Side chain choices in a minibinder against a LysM protein

The target is a LysM peptidoglycan-binding domain-containing protein from Actinomycetota. Its sequence is: MSLLRKPLATLVVAGALVFSGPAPAGAKAATGCAKTYTAVPNDSWNRIATKVKVKMSLLLQVNKATASTLLLIGDVICLPKSAVTKAPATSGLKLKAPAKRYSVKQSTAIIREIWPDKLENRAIALATRESHMNAAAWNSCCVGLFQINWQSHKSWLVGIGITSAQQLLDARVNAKAGYAIYKRSNGWGAWN

The site combines a helical surface with neighbouring loops. Facing it is a 64-residue minibinder, which starts as: DDYEKQAEKAAKELKKQYPQFDEAYYVVVQDDDDPDTYYAYVFLILTDENGIESIQVIDLELKN

Folding the sequences together gives this model.
Amino acid sequence: MSLLRKPLATLVVAGALVFSGPAPAGAKAATGCAKTYTAVPNDSWNRIATKVKVKMSLLLQVNKATASTLLLIGDVICLPKSAVTKAPATSGLKLKAPAKRYSVKQSTAIIREIWPDKLENRAIALATRESHMNAAAWNSCCVGLFQINWQSHKSWLVGIGITSAQQLLDARVNAKAGYAIYKRSNGWGAWN
Amino acid sequence: DDYEKQAEKAAKELKKQYPQFDEAYYVVVQDDDDPDTYYAYVFLILTDENGIESIQVIDLELKN
């Protein structure tokens, strides 16, 4: 018996949002889509909008979705005509799978341990939006729980013992670096 | 306390709704700027044979 079969193709949403609009069921690939996008692990409506350089509100609108609409791996969604779909240059990060993996429960506990109590709730909300609390998530710029931009921070992260982007796939290292960025930025601005 | 019970109940209901997931986990967090405002998330988790999690997140609307 193996569960290593074809992935489930059901629409599921990920995303932190405070939209009080109506919540229609599931996004779908509507007829007449100008462009399409297939959801990959750790996608959310906001992350897809950022990838293709459109406003999240427009992306939601063309899919007749709200921020609460479920988005599953493998879901096909519509992109507006203004979406940038040309592949970026190949100069981005190339990381290996982390040697140690952290569950959602473990990663949440790590954030509560490392971040000050008065900040931990917002840090948890941020990590949920950025990585779905997946310490192993990464893309061409950004690594781990807090989706830390390696190029933007590497010059000073080396001074606190973080000498490679690969290290940021460890939940403790990432949560420590995230708090250091918060202090260095005097707030949450690095994650706008 | 009431928000925690709402989130726990929602997590159980969502797990029933999406039986392809192995478990549902939840968190309730207070807004930093407004102490009367709370958010909640449900994590629907499917773990493969190597212990790798696939995670979907659902924002919960909490009621007083």

In the starting model, the binder's three strands lie against the target's helical residues V104, K105, N121, I124, A125 and T128. The third strand also reaches target loops around L70, R101 and H132. All structures and effects described here are computed predictions, and none has been confirmed by experiment.

Each candidate is made from the running best, initially the starting design, and compared with it. Edits always refer to binder residues.

Q: What happens with V27->S and Q30->R in the first strand, together with I55->L in the third?

A: This candidate is expected to be a much weaker binder. In the running best, I55 rests against target V104 and N134, while V27 grazes target T108 and I124, and Q30 grazes target N121. The edited binder cannot be placed reliably, so its contacts are unknown and no single edit can be blamed.

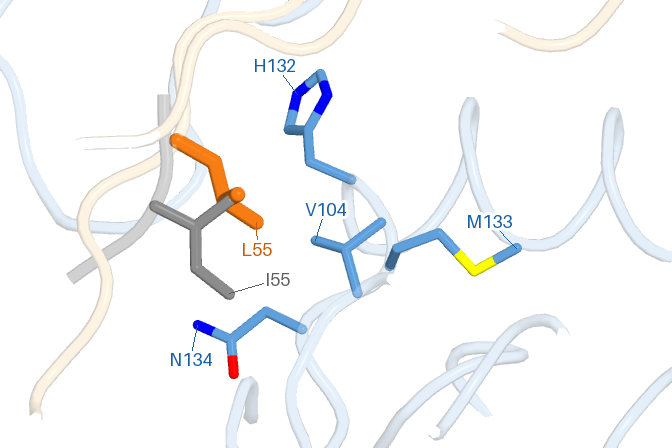
The I55->L edit, with the old side chain gray, the new one orange and target V104, H132, M133 and N134 blue. Each close-up shows one of several predicted models, with close polar atoms joined by dashes; only those that persist from model to model count as bonds in the text.

Q: What does E53->P do in the third strand?

A: It is predicted to be very harmful. E53 lies against target S103 and hydrogen bonds to the backbone of target V104, whereas the proline variant has no dependable binding position. Proline lacks a backbone NH and restricts the chain's shape, so it may distort the strand as well as remove that bond.

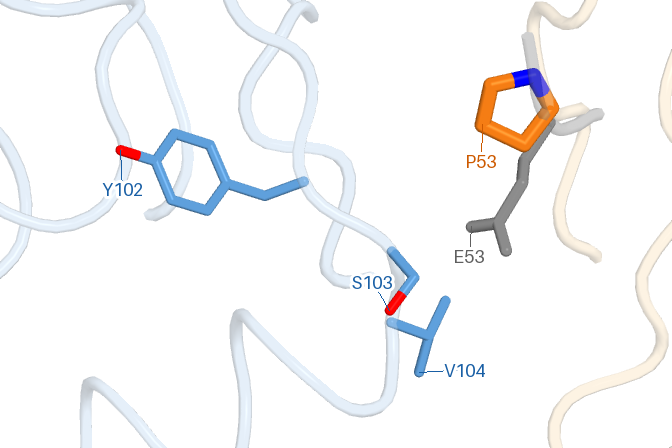
E53->P laid onto the earlier design's pose, beside target Y102, S103 and V104.

Q: How does the combination of Q30->I, E53->I and I55->L fare?

A: It is expected to reduce affinity sharply, and no trustworthy complex emerges. Isoleucine cannot make the side-chain hydrogen bond that E53 offers target V104, and leucine reshapes the group that meets target V104 and N134. Either could matter, as could the edit beside target N121.

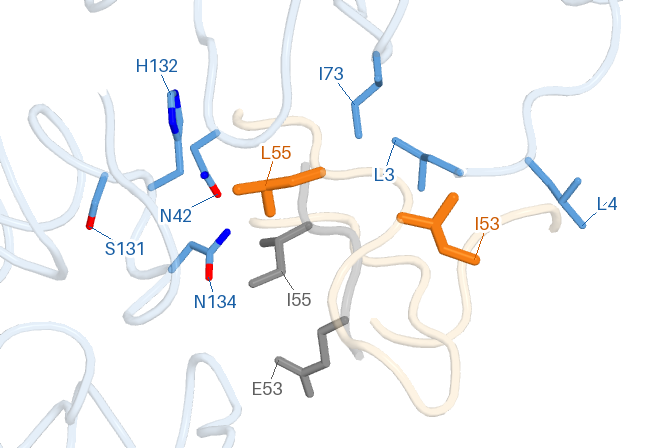
I55->L and E53->I, with target residues including N42, I73, H132 and N134.

Q: What about V29->D, Y41->L and V57->L, one in each strand?

A: A much weaker binder is expected. Beforehand, V29 sits against target N121 and I124, Y41 covers target A125 and T128, and V57 meets target T128 and H132. Afterwards the binder's placement is uncertain. Putting a charge beside a nonpolar side chain and removing an aromatic ring are both plausible costs, but this candidate cannot separate its edits.

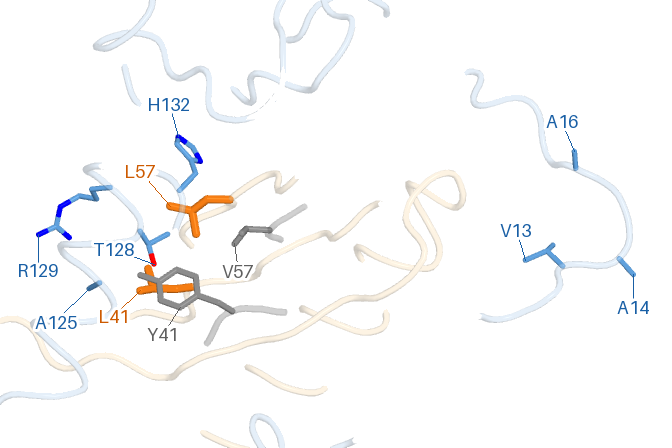
V57->L and Y41->L, with target residues including A125, T128, R129 and H132.

Q: What is the effect of Q30->A alone?

A: It is predicted to be harmless, with no real gain, so the running best stays. The binder shifts, but alanine brushes target N121 just as glutamine does. The glutamine amide therefore seems to contribute little.

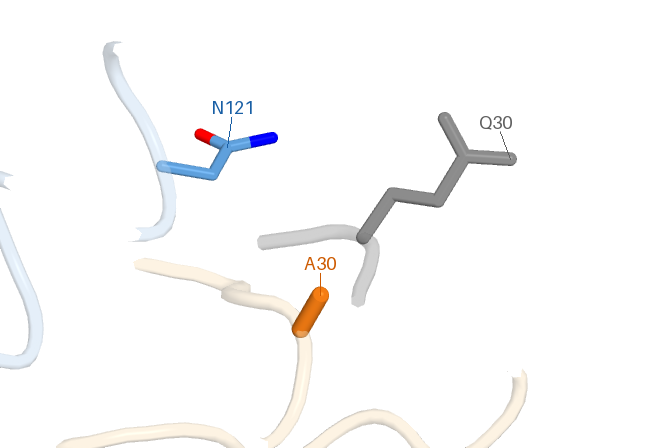
Q30->A beside target N121.

Q: What follows from Y18->V, in a binder loop?

A: Predicted affinity is about the same, and the edit is not kept. Tyrosine leans on target L70, while the smaller valine only skims target L70 and P24. As the binder moves, its V27 gains contact with target T108, its I52 trades target R101 for P41, and its E53 leaves target S103. These changes may roughly cancel.

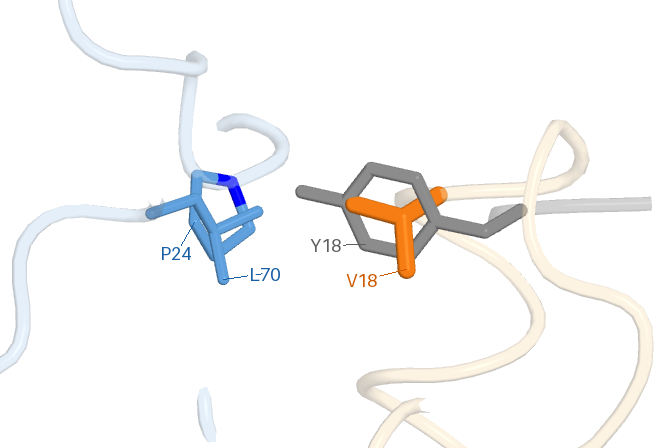
Y18->V with target P24 and L70.

Q: How does Q56->L in the third strand compare?

A: This candidate is expected to bind about as well as the running best, which stays in place. Glutamine lightly touches target L71, L72 and I73, and leucine settles against target L70 instead. That nonpolar pairing looks suitable, but binder V29 loses target I124 in the shifted complex, perhaps offsetting any benefit.

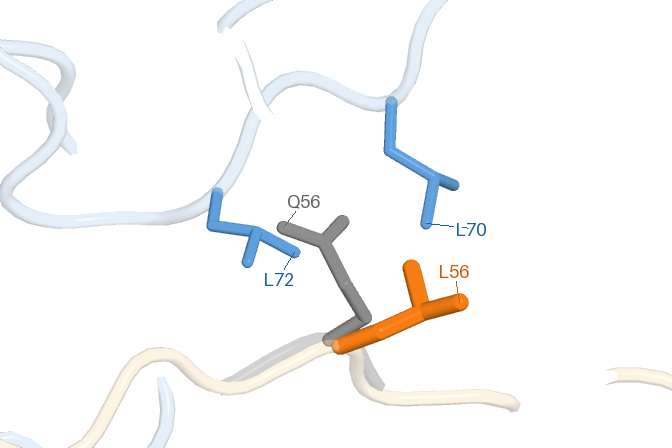
Q56->L near target L70 and L72, with the old binder laid onto the new pose.

Q: What does Y25->E do in the first strand?

A: It is expected to enhance affinity greatly, and this candidate becomes the running best. Tyrosine simply rests against target V104 and K105. Glutamate keeps the contact with V104 and hydrogen bonds to the backbone of these residues. They begin a target helix, where exposed NH groups and a partial positive charge typically welcome a carboxylate, which probably explains the gain.

The binder also resettles. Its V27 meets target T108, its V28 backbone hydrogen bonds to target R112, and its F43 reaches target H132. In exchange, binder V29, I45 and I52 lose their respective contacts with target I124, V104 and R101.

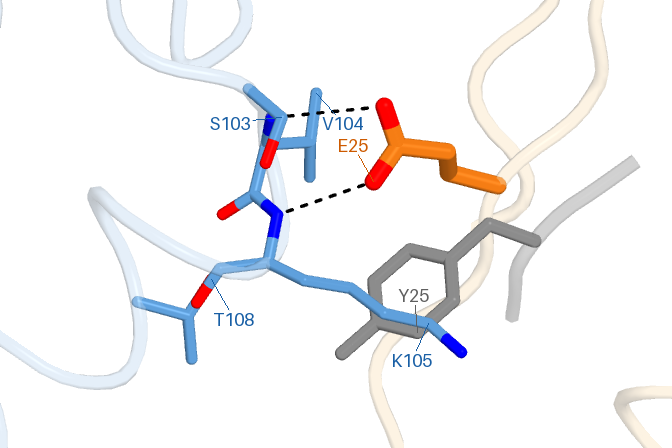
Y25->E with target S103, V104, K105 and T108.

Q: What comes of E8->K in the first helix, E25->K in the first strand and D48->N in the second?

A: The set is predicted to be very harmful, leaving no reliable bound arrangement. E8 and D48 have no consistent target contact, so suspicion falls on position 25, where lysine cannot accept hydrogen bonds from the backbone of target V104 and K105. However, all three edits make the binder more positive, which may also matter at a site bearing several basic residues.

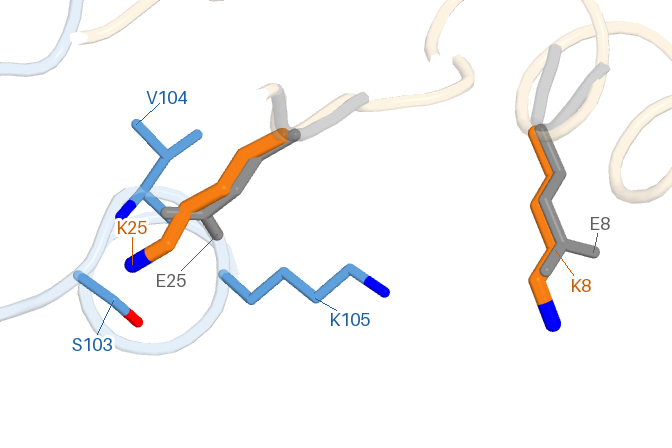
E25->K and E8->K laid onto the earlier design's pose, with target S103, V104 and K105.

Q: How does Y41->I fare in the second strand?

A: It is expected to give a far weaker binder. The tyrosine lies across target A125 and T128, and with isoleucine the model finds no convincing fit. A short, branched side chain probably cannot cover this helical patch as a flat ring does, which also fits the earlier candidate containing Y41->L.

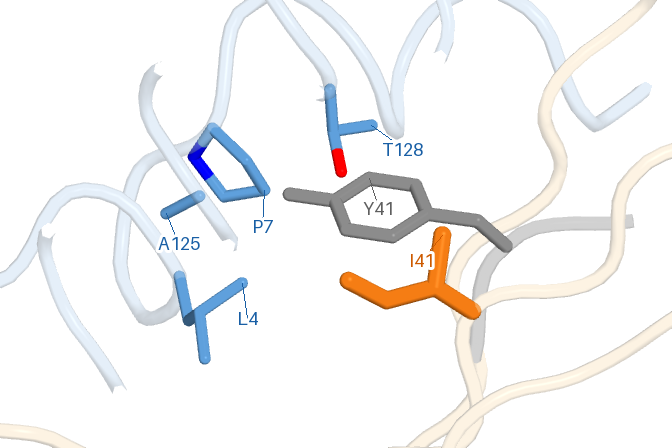
Y41->I with target L4, P7, A125 and T128.

Q: What is the effect of Q56->H?

A: It is predicted to be neutral and is not carried forward. In the running best, Q56 hydrogen bonds to the backbone of target D43. Histidine rests against target L70 instead, and binder E53 stops packing against target R101 as the complex adjusts. Together with the leucine result, this suggests that position 56 can trade a polar contact for packing.

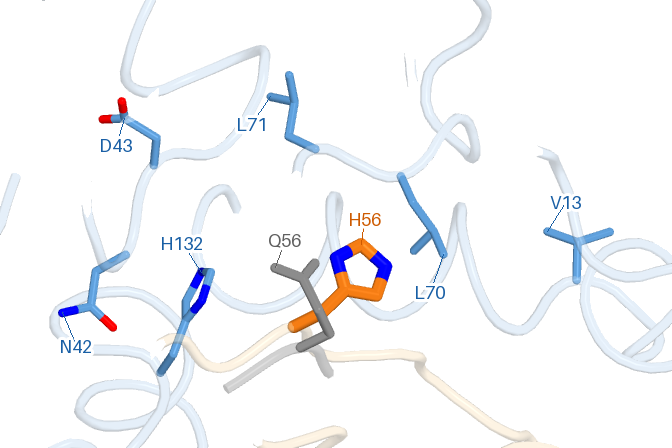
Q56->H with target residues including D43, L70 and L71.

Q: What happens when E25->V and F43->V in the strands join D32->L in a loop?

A: They are expected to reduce affinity greatly, and the binder's position becomes uncertain. Valine cannot reproduce the bonds from E25 to the backbone of target V104 and K105. Leucine cannot keep the salt bridge from D32 to target R122. The F43 ring, which spans target V104, T128, H132 and M133, is also gone. Each loss could contribute, in unknown proportion.

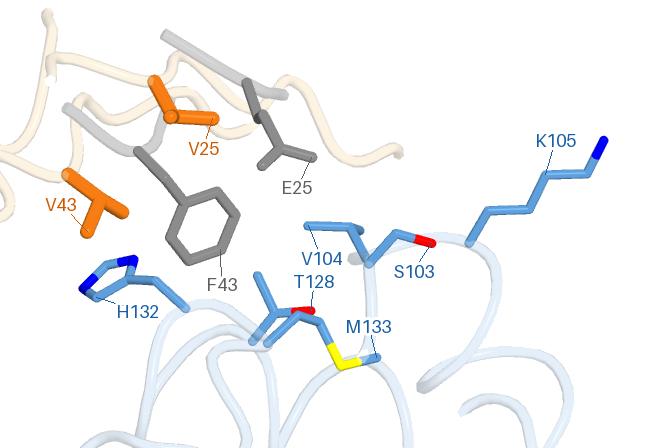
F43->V and E25->V, with target residues including V104, K105, T128 and M133.

Q: What about Y41->F in the second strand, with I52->A and E53->R in the third?

A: This candidate is expected to be a stronger binder, and it becomes the running best with all three edits. Phenylalanine covers target A125 and T128 as tyrosine does, suggesting that the ring matters and the hydroxyl is dispensable. Position 52 has no lasting target contact before or after.

Before the edit, E53 lies against target R101 and forms a salt bridge with it, while its backbone hydrogen bonds to target N42 and N134. Of these contacts, R53 keeps only the bond to N134, and it adds a hydrogen bond to the backbone of target Y102. Binder V29 also regains target I124 as the complex shifts. The gain belongs to the set, since no edit is tested alone.

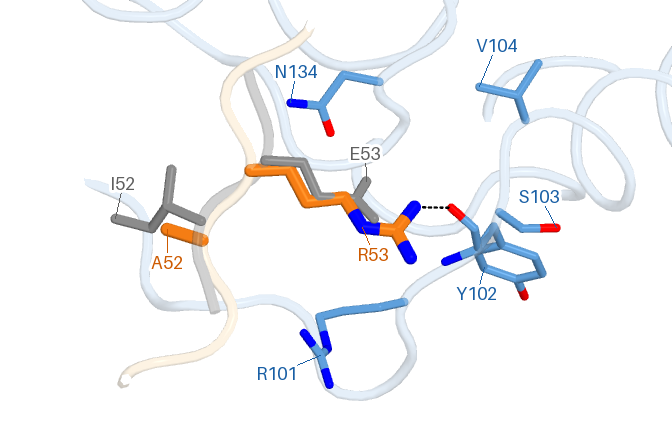
E53->R and I52->A, with target residues including R101, Y102 and N134.

Q: How do I55->V, Q56->T and L60->K, all in the third strand, affect the design?

A: They are predicted to be very harmful. V55 retains the packing and backbone hydrogen bond that I55 makes with target H132, but no longer packs against target N134. T56 stays against target L70 but lacks the bond that Q56 now makes to the backbone of target L71. Position 60 has no stable contact in either form. Shorter side chains may loosen the strand's fit against the target loops, though their individual effects are unresolved.

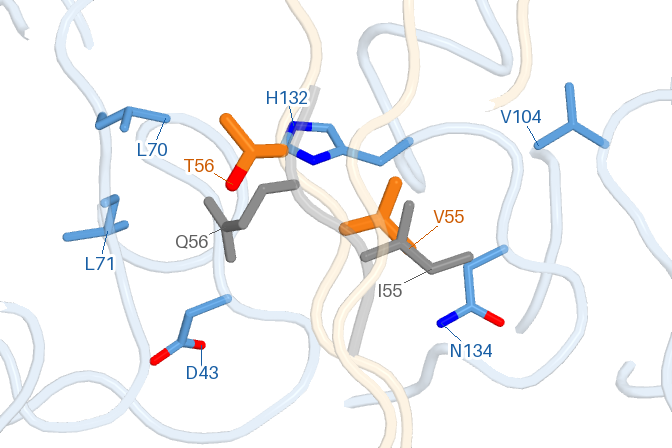
I55->V and Q56->T, with target residues including L70, L71, H132 and N134.

Q: What does G51->W do in the third strand?

A: A large drop in affinity is expected. The glycine backbone hydrogen bonds to target R101, whereas tryptophan makes only glancing contact with target R101, N134 and A136. Binder V27 gains target I124, but binder R53 loses its bonds to target Y102 and N134. The bulky ring, or the loss of glycine's flexibility, probably moves this stretch out of position.

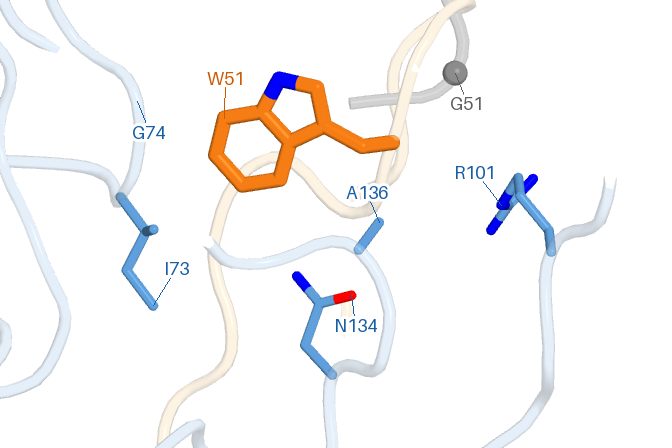
G51->W near target R101, N134 and A136, with the old binder laid onto the new pose.

Q: What results from combining E8->K, E25->K and R53->P?

A: This candidate is expected to be a much weaker binder, and it cannot be placed with confidence. E8 has no regular target partner, but E25 bonds to the backbone of target V104 and K105, and R53 bonds to target Y102 and N134. Lysine probably mismatches the start of the helix, and proline may disturb the strand, consistent with the earlier candidates carrying these residues.

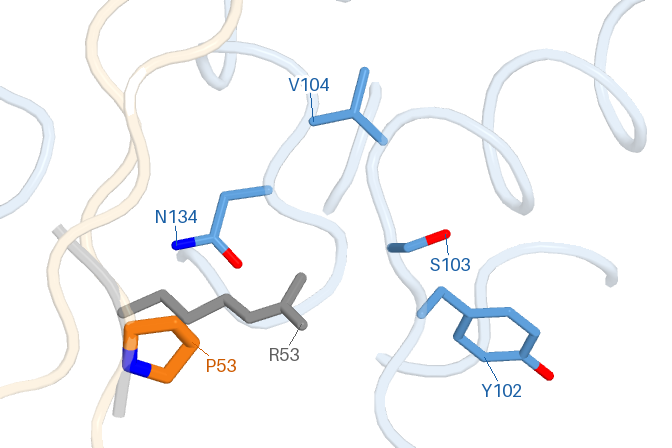
R53->P laid onto the earlier design's pose, with target Y102, S103, V104 and N134.

The best design overall carries Y25->E, Y41->F, I52->A and E53->R, and is expected to be a much stronger binder than the start. Its interface is modelled with confidence, and its sequence is: DDYEKQAEKAAKELKKQYPQFDEAEYVVVQDDDDPDTYYAFVFLILTDENGARSIQVIDLELKN

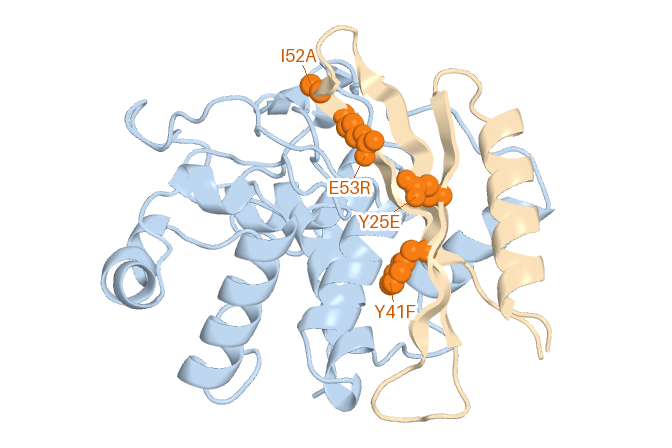
The whole final complex, with the target pale blue, the binder pale orange and the side chains that differ from the start as orange spheres.

For this target, the predictions most clearly favor glutamate at binder position 25, where it can hydrogen bond to the backbone of target V104 and K105. They also favor an aromatic ring at binder position 41, over target A125 and T128. Binder V29, F43, I55 and V57 extend the nonpolar face, and binder D32 pairs with target R122, although the evidence for these comes only from combined edits.

Along the third strand, the predictions favor glycine at 51 and a backbone free to hydrogen bond with target R101, H132 and N134. A long polar side chain suits position 53, with arginine in the best design. There is more latitude elsewhere in the binder, as alanine at 30, valine at 18 and leucine or histidine at 56 each make little predicted difference. The clearest things to avoid are isoleucine at 41, tryptophan at 51 and proline at 53, followed by combinations that remove the carboxylate at 25 or shorten the side chains at 55 and 56.